Scientist: How does an antibody grip a surface that mixes charged side chains with an aromatic ring, prolines and exposed backbone? The target is a KTSC domain-containing protein from Anaeromicrobium: MSFETPFTDNIKSIKYDLSEKILTIEFYDGEMYKHYGVPKCIYSDLTKAPIRGYFLHNRIRNNYPHKRVTNF

The starting Fv is: VH: QVQLQQSDAELVKPGASVKISCKASGYTITDHPLHWAKQKPEQGLEWIGYIFAARDLIKYNEKFKGKATLTADKSSSTAYMQLNSLTSEDSAVYFCKRQGYKHWGQGTTLTVSS VL: DIQMTQSPASLSVSVGETVTITCRASENIYDEVAWYQQKQGKSPQLLVYAADNLADGVPSRFSGSGSGTQYSLKINSLQSEDFGSYYCQHTYNLRYTFGGGTRLEIK

Colleague: Every structure and binding effect here is computed, not measured. Numbering runs sequentially along each chain; H: and L: mark the antibody's heavy and light chains, and target residues have no prefix.

Scientist: Take H:Asp31→Tyr, H:Arg55→Leu and L:Tyr92→Val. The aspartate pairs with Lys67, the arginine hydrogen-bonds to His66's backbone, and the tyrosine rests on Pro39. What happens to complex formation?

Colleague: It is predicted to be strongly disfavoured. H:Tyr31 and H:Leu55 lie against Lys67 without those polar bonds, and L:Val92 leaves Pro39. Any of these losses could contribute.

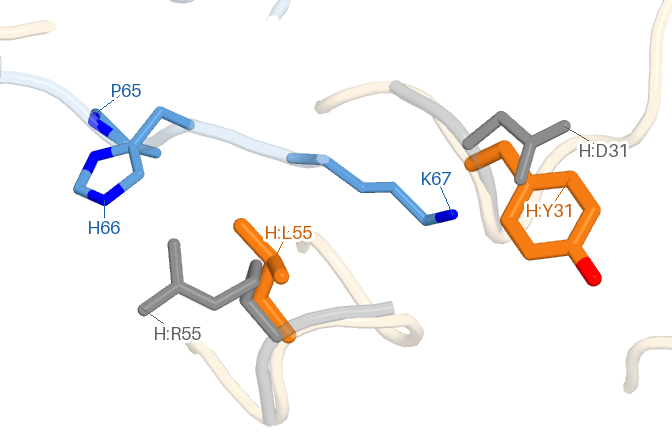
H:Arg55→Leu and H:Asp31→Tyr near Pro65, His66 and Lys67, with old side chains gray, new ones orange and the target blue. The close-ups each come from a single predicted structure, whose polar contacts are dashed; only those that persist from model to model count as bonds in the text.

Scientist: Does H:Arg55→Leu strengthen binding alongside H:Tyr50→Glu, where the tyrosine only grazes Pro65?

Colleague: No, predicted binding weakens. H:Glu50 finds no steady partner, and leucine cannot supply arginine's hydrogen bond. A charge left unpaired near the interface may also cost something.

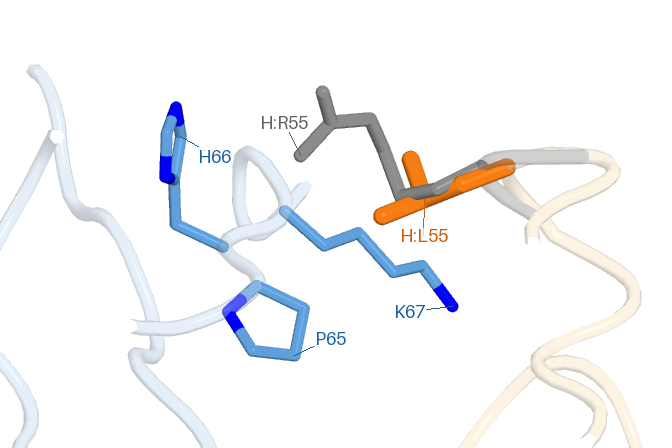
H:Arg55→Leu beside Pro65, His66 and Lys67.

Scientist: True or false: H:Asp31→Gln with H:Arg98→Ser changes little. The originals form salt bridges with Lys67 and Glu20, respectively.

Colleague: False; predicted binding deteriorates sharply, and the model cannot place the antibody reliably. Neutralising both charge pairs at once is a plausible cause.

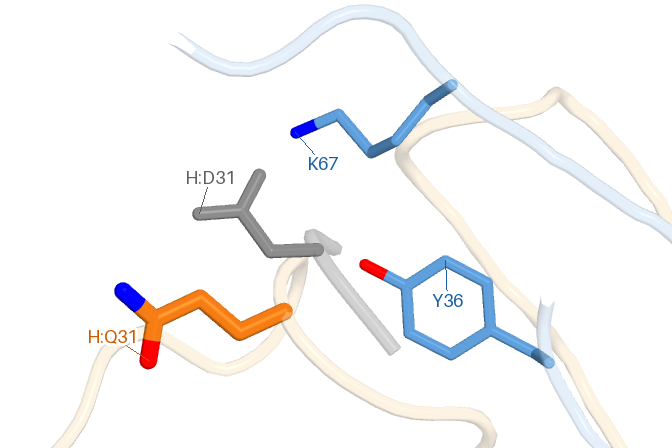
H:Asp31→Gln laid onto the earlier pose, near Tyr36 and Lys67.

Scientist: Characterise H:Tyr50→Asp, H:Gln99→Tyr and H:Lys102→Arg. The tyrosine skims Pro65, the glutamine brushes Glu20 and Gly37, and the lysine leans on Ser19.

Colleague: Predicted binding is essentially unchanged, so the working design stays. H:Tyr99 hydrogen-bonds to the backbones of Lys21 and Gly37 and touches Ile22 and Tyr36. However, H:Asp50 has no partner, H:Arg102 hardly reaches Glu20, and H:Tyr101 loses its backbone bond to Ser19. Gains and losses may cancel.

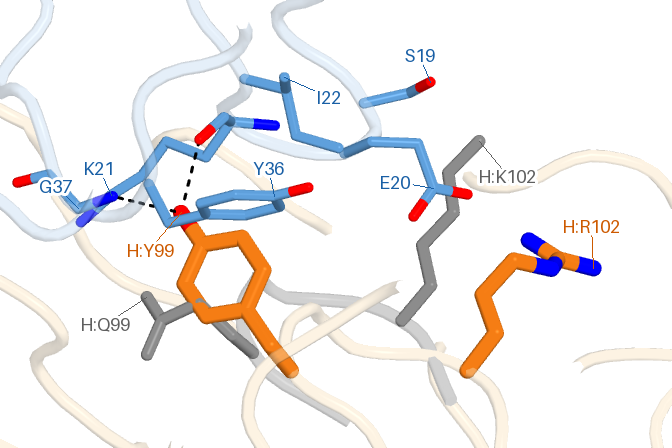
H:Gln99→Tyr and H:Lys102→Arg among Ser19, Glu20, Lys21, Ile22, Tyr36 and Gly37.

Scientist: H:Ala54 sits against Lys67, and H:Lys102 against Ser19. Do H:Ala54→Ser and H:Lys102→Glu make a better or worse binder?

Colleague: A much worse one, by prediction, with no dependable binding geometry. The new glutamate might repel nearby Glu20, though the serine's effect cannot be separated out.

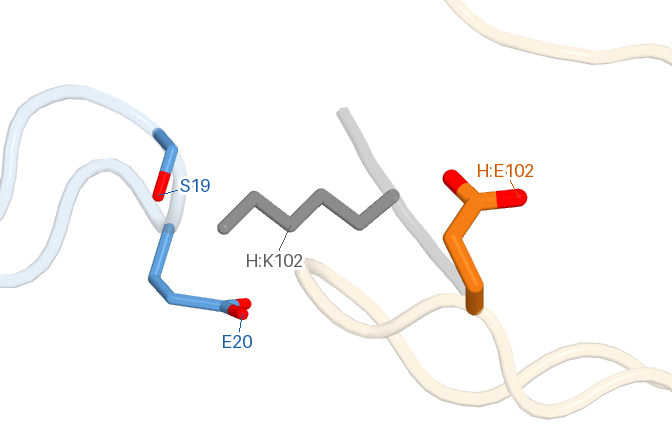
H:Lys102→Glu laid onto the earlier pose, near Ser19 and Glu20.

Scientist: What is expected from H:Gly100→Asn and H:Tyr101→Pro? The glycine brushes Ser19 and Glu20; the tyrosine contacts Lys21 and bonds to Ser19, backbone to backbone.

Colleague: The complex is predicted to be heavily disfavoured, and its arrangement becomes uncertain. Proline has no backbone NH to donate, and both mutations restrict the shapes CDR-H3 can adopt, which may spoil its fit.

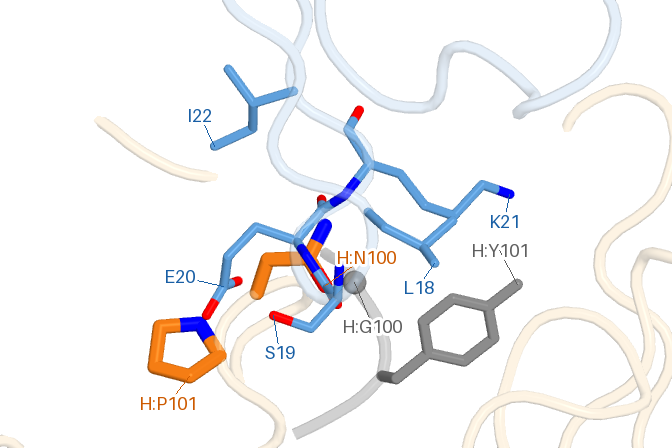
H:Gly100→Asn and H:Tyr101→Pro laid onto the earlier pose, along the stretch from Leu18 to Ile22.

Scientist: Do H:Phe52→Leu and H:His103→Arg tighten binding? The phenylalanine spans Tyr36, Pro65 and Lys67, while the histidine hydrogen-bonds to Glu20.

Colleague: No, modelled binding is far weaker, and no trustworthy pose emerges. Leucine lacks the flat face that covers this patch, and arginine may be too long despite its suitable charge.

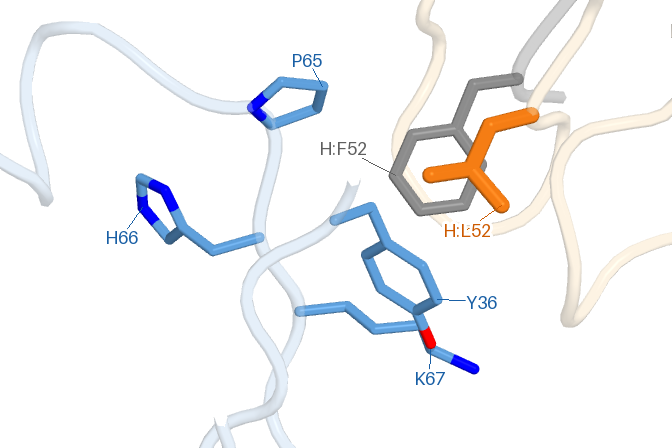
H:Phe52→Leu laid onto the earlier pose, near Tyr36, Pro65, His66 and Lys67.

Scientist: Is it true that H:Asp56→Gly, H:Gln99→Glu and L:Asn93→Ser make little difference? Only the glutamine touches the target, lightly, at Glu20 and Gly37.

Colleague: False; predicted binding improves greatly, and all three enter the working design. H:Glu99 settles against Gly37, while the other two still make no steady contact. H:Pro33 reaches Pro65, and H:Phe52 and H:Arg55 engage His66 further, although the Ser19 backbone bond goes. Glycine may let CDR-H2 seat better, but no single mutation can be credited.

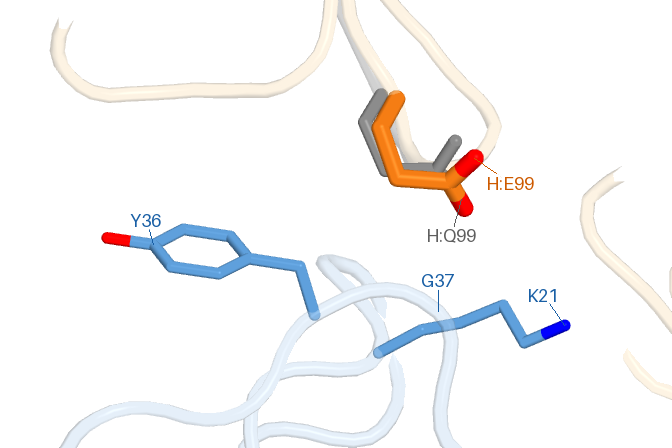
H:Gln99→Glu beside Lys21, Tyr36 and Gly37.

Scientist: How would you describe the step combining H:Gly56→Asp, H:Glu99→Gln and H:Tyr101→Pro? The glycine is free of the target, the glutamate meets Gly37, and the tyrosine covers Ser19 and Lys21.

Colleague: Predicted binding is badly impaired. H:Asp56 stays clear, H:Gln99 makes only glancing contact, and H:Pro101 keeps Ser19 but loses Lys21. Both the reversions and the proline could be responsible.

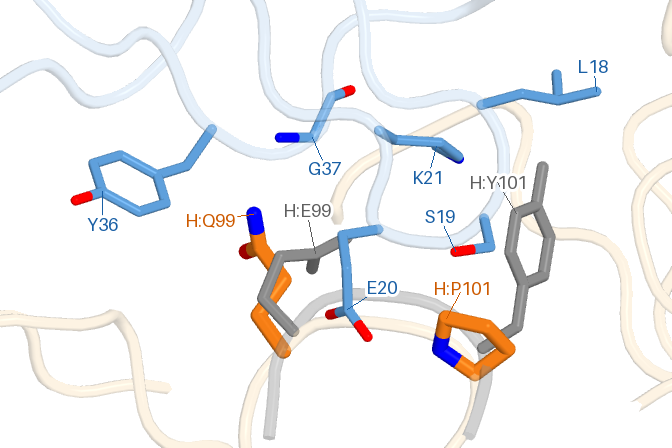
H:Glu99→Gln and H:Tyr101→Pro near Ser19, Lys21, Tyr36 and Gly37.

Scientist: Better or worse with H:His32→Leu and L:Tyr30→Ile? The old rings lie on Tyr36 and Cys41, respectively.

Colleague: Far worse in the prediction, which yields no convincing placement. Branched aliphatic side chains may be poor substitutes for flat rings at one or both sites.

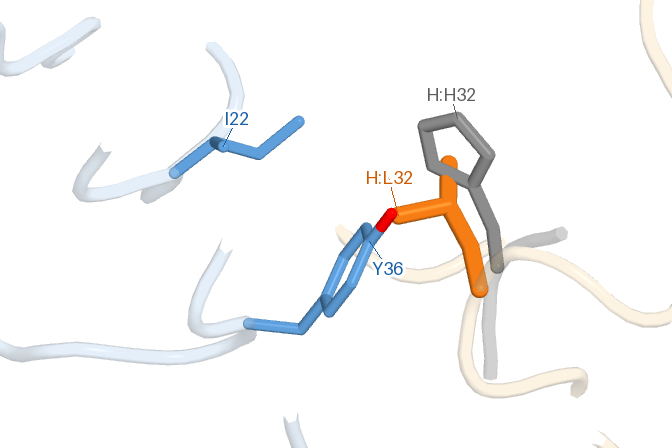
H:His32→Leu laid onto the earlier pose, near Ile22 and Tyr36.

Scientist: Predict the effect of H:Asp31→Tyr, H:Glu99→Asp and L:Tyr92→His. The present residues pair with Lys67, touch Gly37 and cover Pro39, in that order.

Colleague: Association is predicted to be much less favourable. H:Tyr31 retains the backbone bond to Tyr36 but cannot form the salt bridge, and the smaller H:Asp99 and L:His92 only skim their partners. Every variant replacing H:Asp31 has fared poorly, suggesting its charge matters, though it never changes alone.

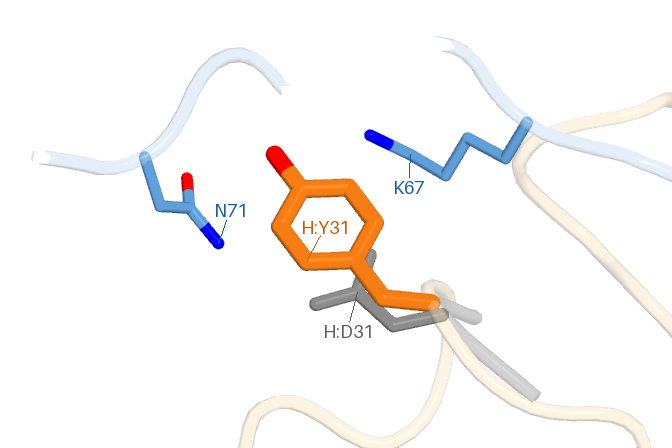
H:Asp31→Tyr beside Lys67 and Asn71.

Scientist: Is binding stronger with H:Arg55→Asn and H:Glu99→Asn? The arginine hydrogen-bonds to His66 and lies along Lys67; the glutamate rests on Gly37.

Colleague: No, it is expected to stay about the same, and neither is kept. Both asparagines make only faint contact, while H:Thr30 gains a backbone bond to Lys67 and H:Tyr50 meets Pro65, perhaps compensating. Neither original charge looks indispensable.

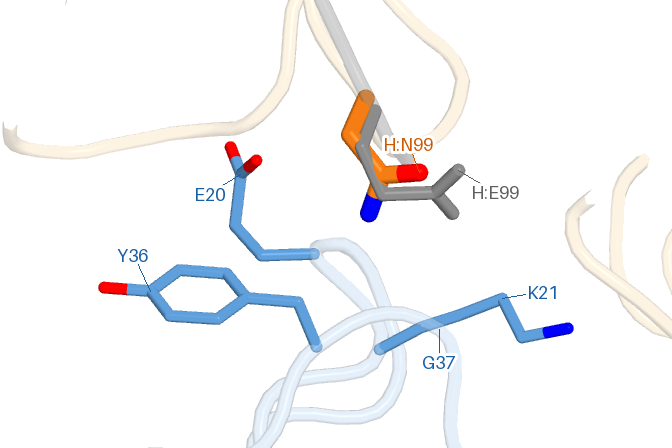
H:Glu99→Asn near Glu20, Lys21, Tyr36 and Gly37.

Scientist: True or false: L:Glu32→Asp with L:Tyr96→Trp has little effect. The glutamate pairs with Lys21, touches Pro39 and bonds to Lys40's backbone; the tyrosine has no steady contact.

Colleague: False; predicted binding improves, and both join the working design. L:Asp32 keeps Lys21 and Pro39 but gives up Lys40, and L:Trp96 stays off the target. H:Tyr101 and H:His103 regain hydrogen bonds to Ser19 and Glu20, and H:Glu99 reaches Tyr36. A shorter acid or a bulkier ring between the antibody chains might reposition CDR-H3; the contacts cannot say which.

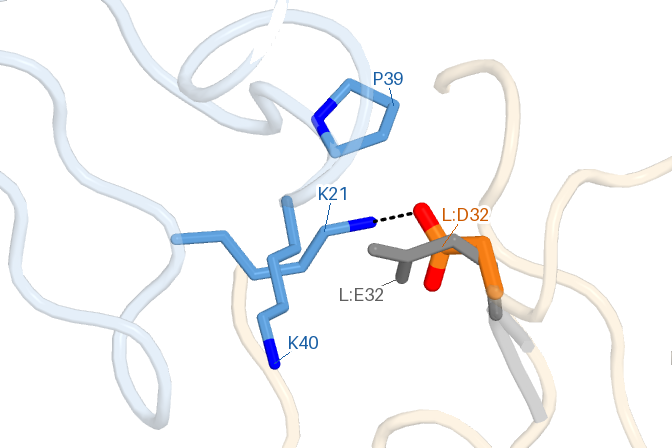
L:Glu32→Asp beside Lys21, Pro39 and Lys40.

Scientist: Characterise H:Pro33→Gly with H:Tyr50→Arg. The proline sits on Tyr36, and the tyrosine just reaches Pro65.

Colleague: Severely impaired binding is predicted. Glycine abandons Tyr36 and probably loosens CDR-H1, while arginine adds a charge with no more than a graze of Pro65.

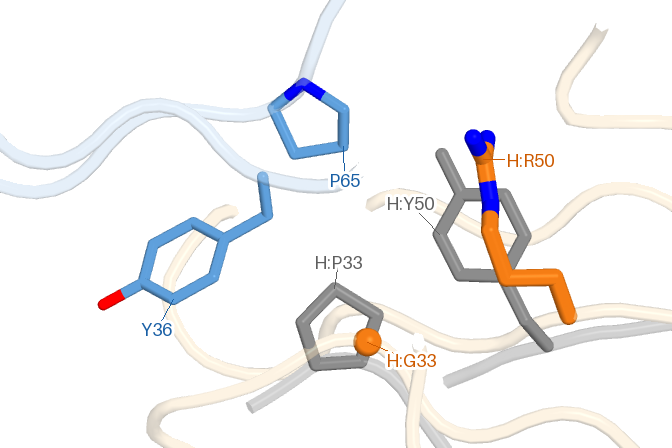
H:Pro33→Gly and H:Tyr50→Arg near Tyr36 and Pro65.

Scientist: H:Tyr101 contacts Ser19 and Lys21, and L:Asp32 pairs with that lysine beside Pro39. Would H:Tyr101→Glu and L:Asp32→Leu give a better or worse binder?

Colleague: A far worse one, as modelled, with the pose left in doubt. Lys21 loses both its aromatic neighbour and its acidic partner, and the new glutamate evidently cannot make up for them.

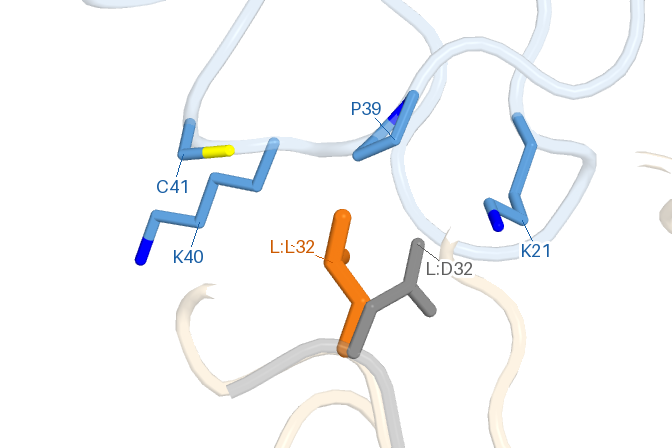
L:Asp32→Leu laid onto the earlier pose, near Lys21, Pro39, Lys40 and Cys41.

Scientist: What do H:Pro33→Ile, H:Tyr101→His and L:Tyr49→Ser do to complex formation? The proline contacts Tyr36, the heavy-chain tyrosine Ser19 and Lys21, and the light-chain tyrosine Leu18 and Ser19.

Colleague: It is predicted to be disfavoured. H:Ile33 keeps Tyr36 and adds Pro65, and H:His101 preserves the tyrosine's contacts, but L:Ser49 scarcely reaches Leu18. Losing that cover may contribute, as may packing lost at Tyr64 and His66.

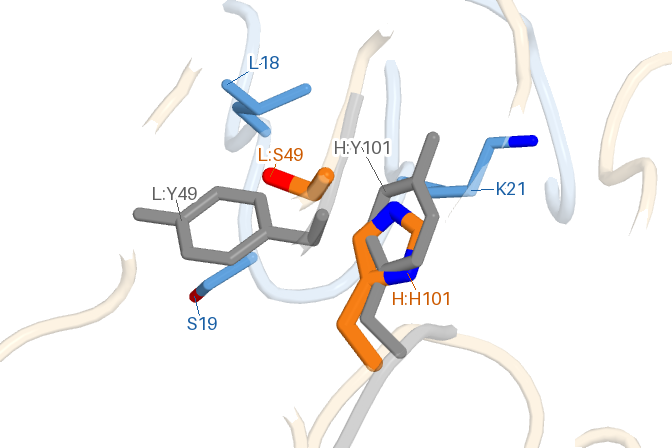
H:Tyr101→His and L:Tyr49→Ser near Leu18, Ser19 and Lys21.

Scientist: Which design comes out best overall?

Colleague: The one carrying H:Asp56→Gly, H:Gln99→Glu, L:Glu32→Asp, L:Asn93→Ser and L:Tyr96→Trp. It is predicted to bind far better than the start, with a confidently modelled interface: VH: QVQLQQSDAELVKPGASVKISCKASGYTITDHPLHWAKQKPEQGLEWIGYIFAARGLIKYNEKFKGKATLTADKSSSTAYMQLNSLTSEDSAVYFCKREGYKHWGQGTTLTVSS VL: DIQMTQSPASLSVSVGETVTITCRASENIYDDVAWYQQKQGKSPQLLVYAADNLADGVPSRFSGSGSGTQYSLKINSLQSEDFGSYYCQHTYSLRWTFGGGTRLEIK

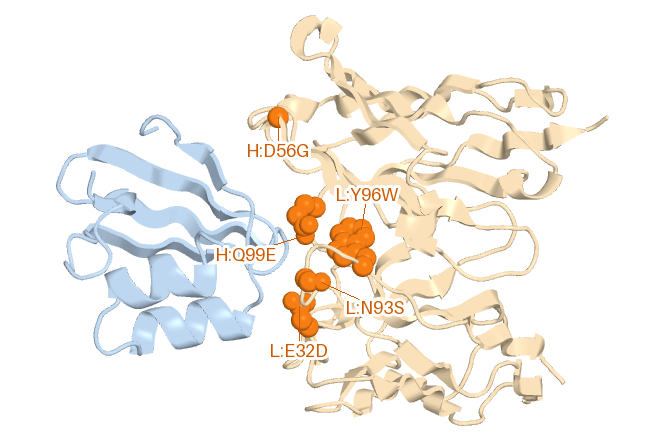
The final complex, with the target pale blue, the binder pale orange and the mutated side chains as orange spheres.

Scientist: So what does this target want?

Colleague: The predictions favour three charge pairs: H:Asp31 with Lys67, H:Arg98 with Glu20, and L:Asp32 with Lys21, supported by H:His103 bonding to Glu20. Around them they favour rings: H:His32, H:Pro33 and H:Phe52 on Tyr36, H:Tyr101 and L:Tyr49 along the stretch from Leu18 to Lys21, L:Tyr92 on Pro39, and L:Tyr30 on Cys41. H:55 and H:99 tolerate some variation, and the favoured combinations include changes away from direct contact.

They argue against removing the salt bridges, shrinking those rings, placing proline at H:101 or an acid at H:102, and putting charge at H:50. Since the mutations always come in groups, each single-position preference remains an inference.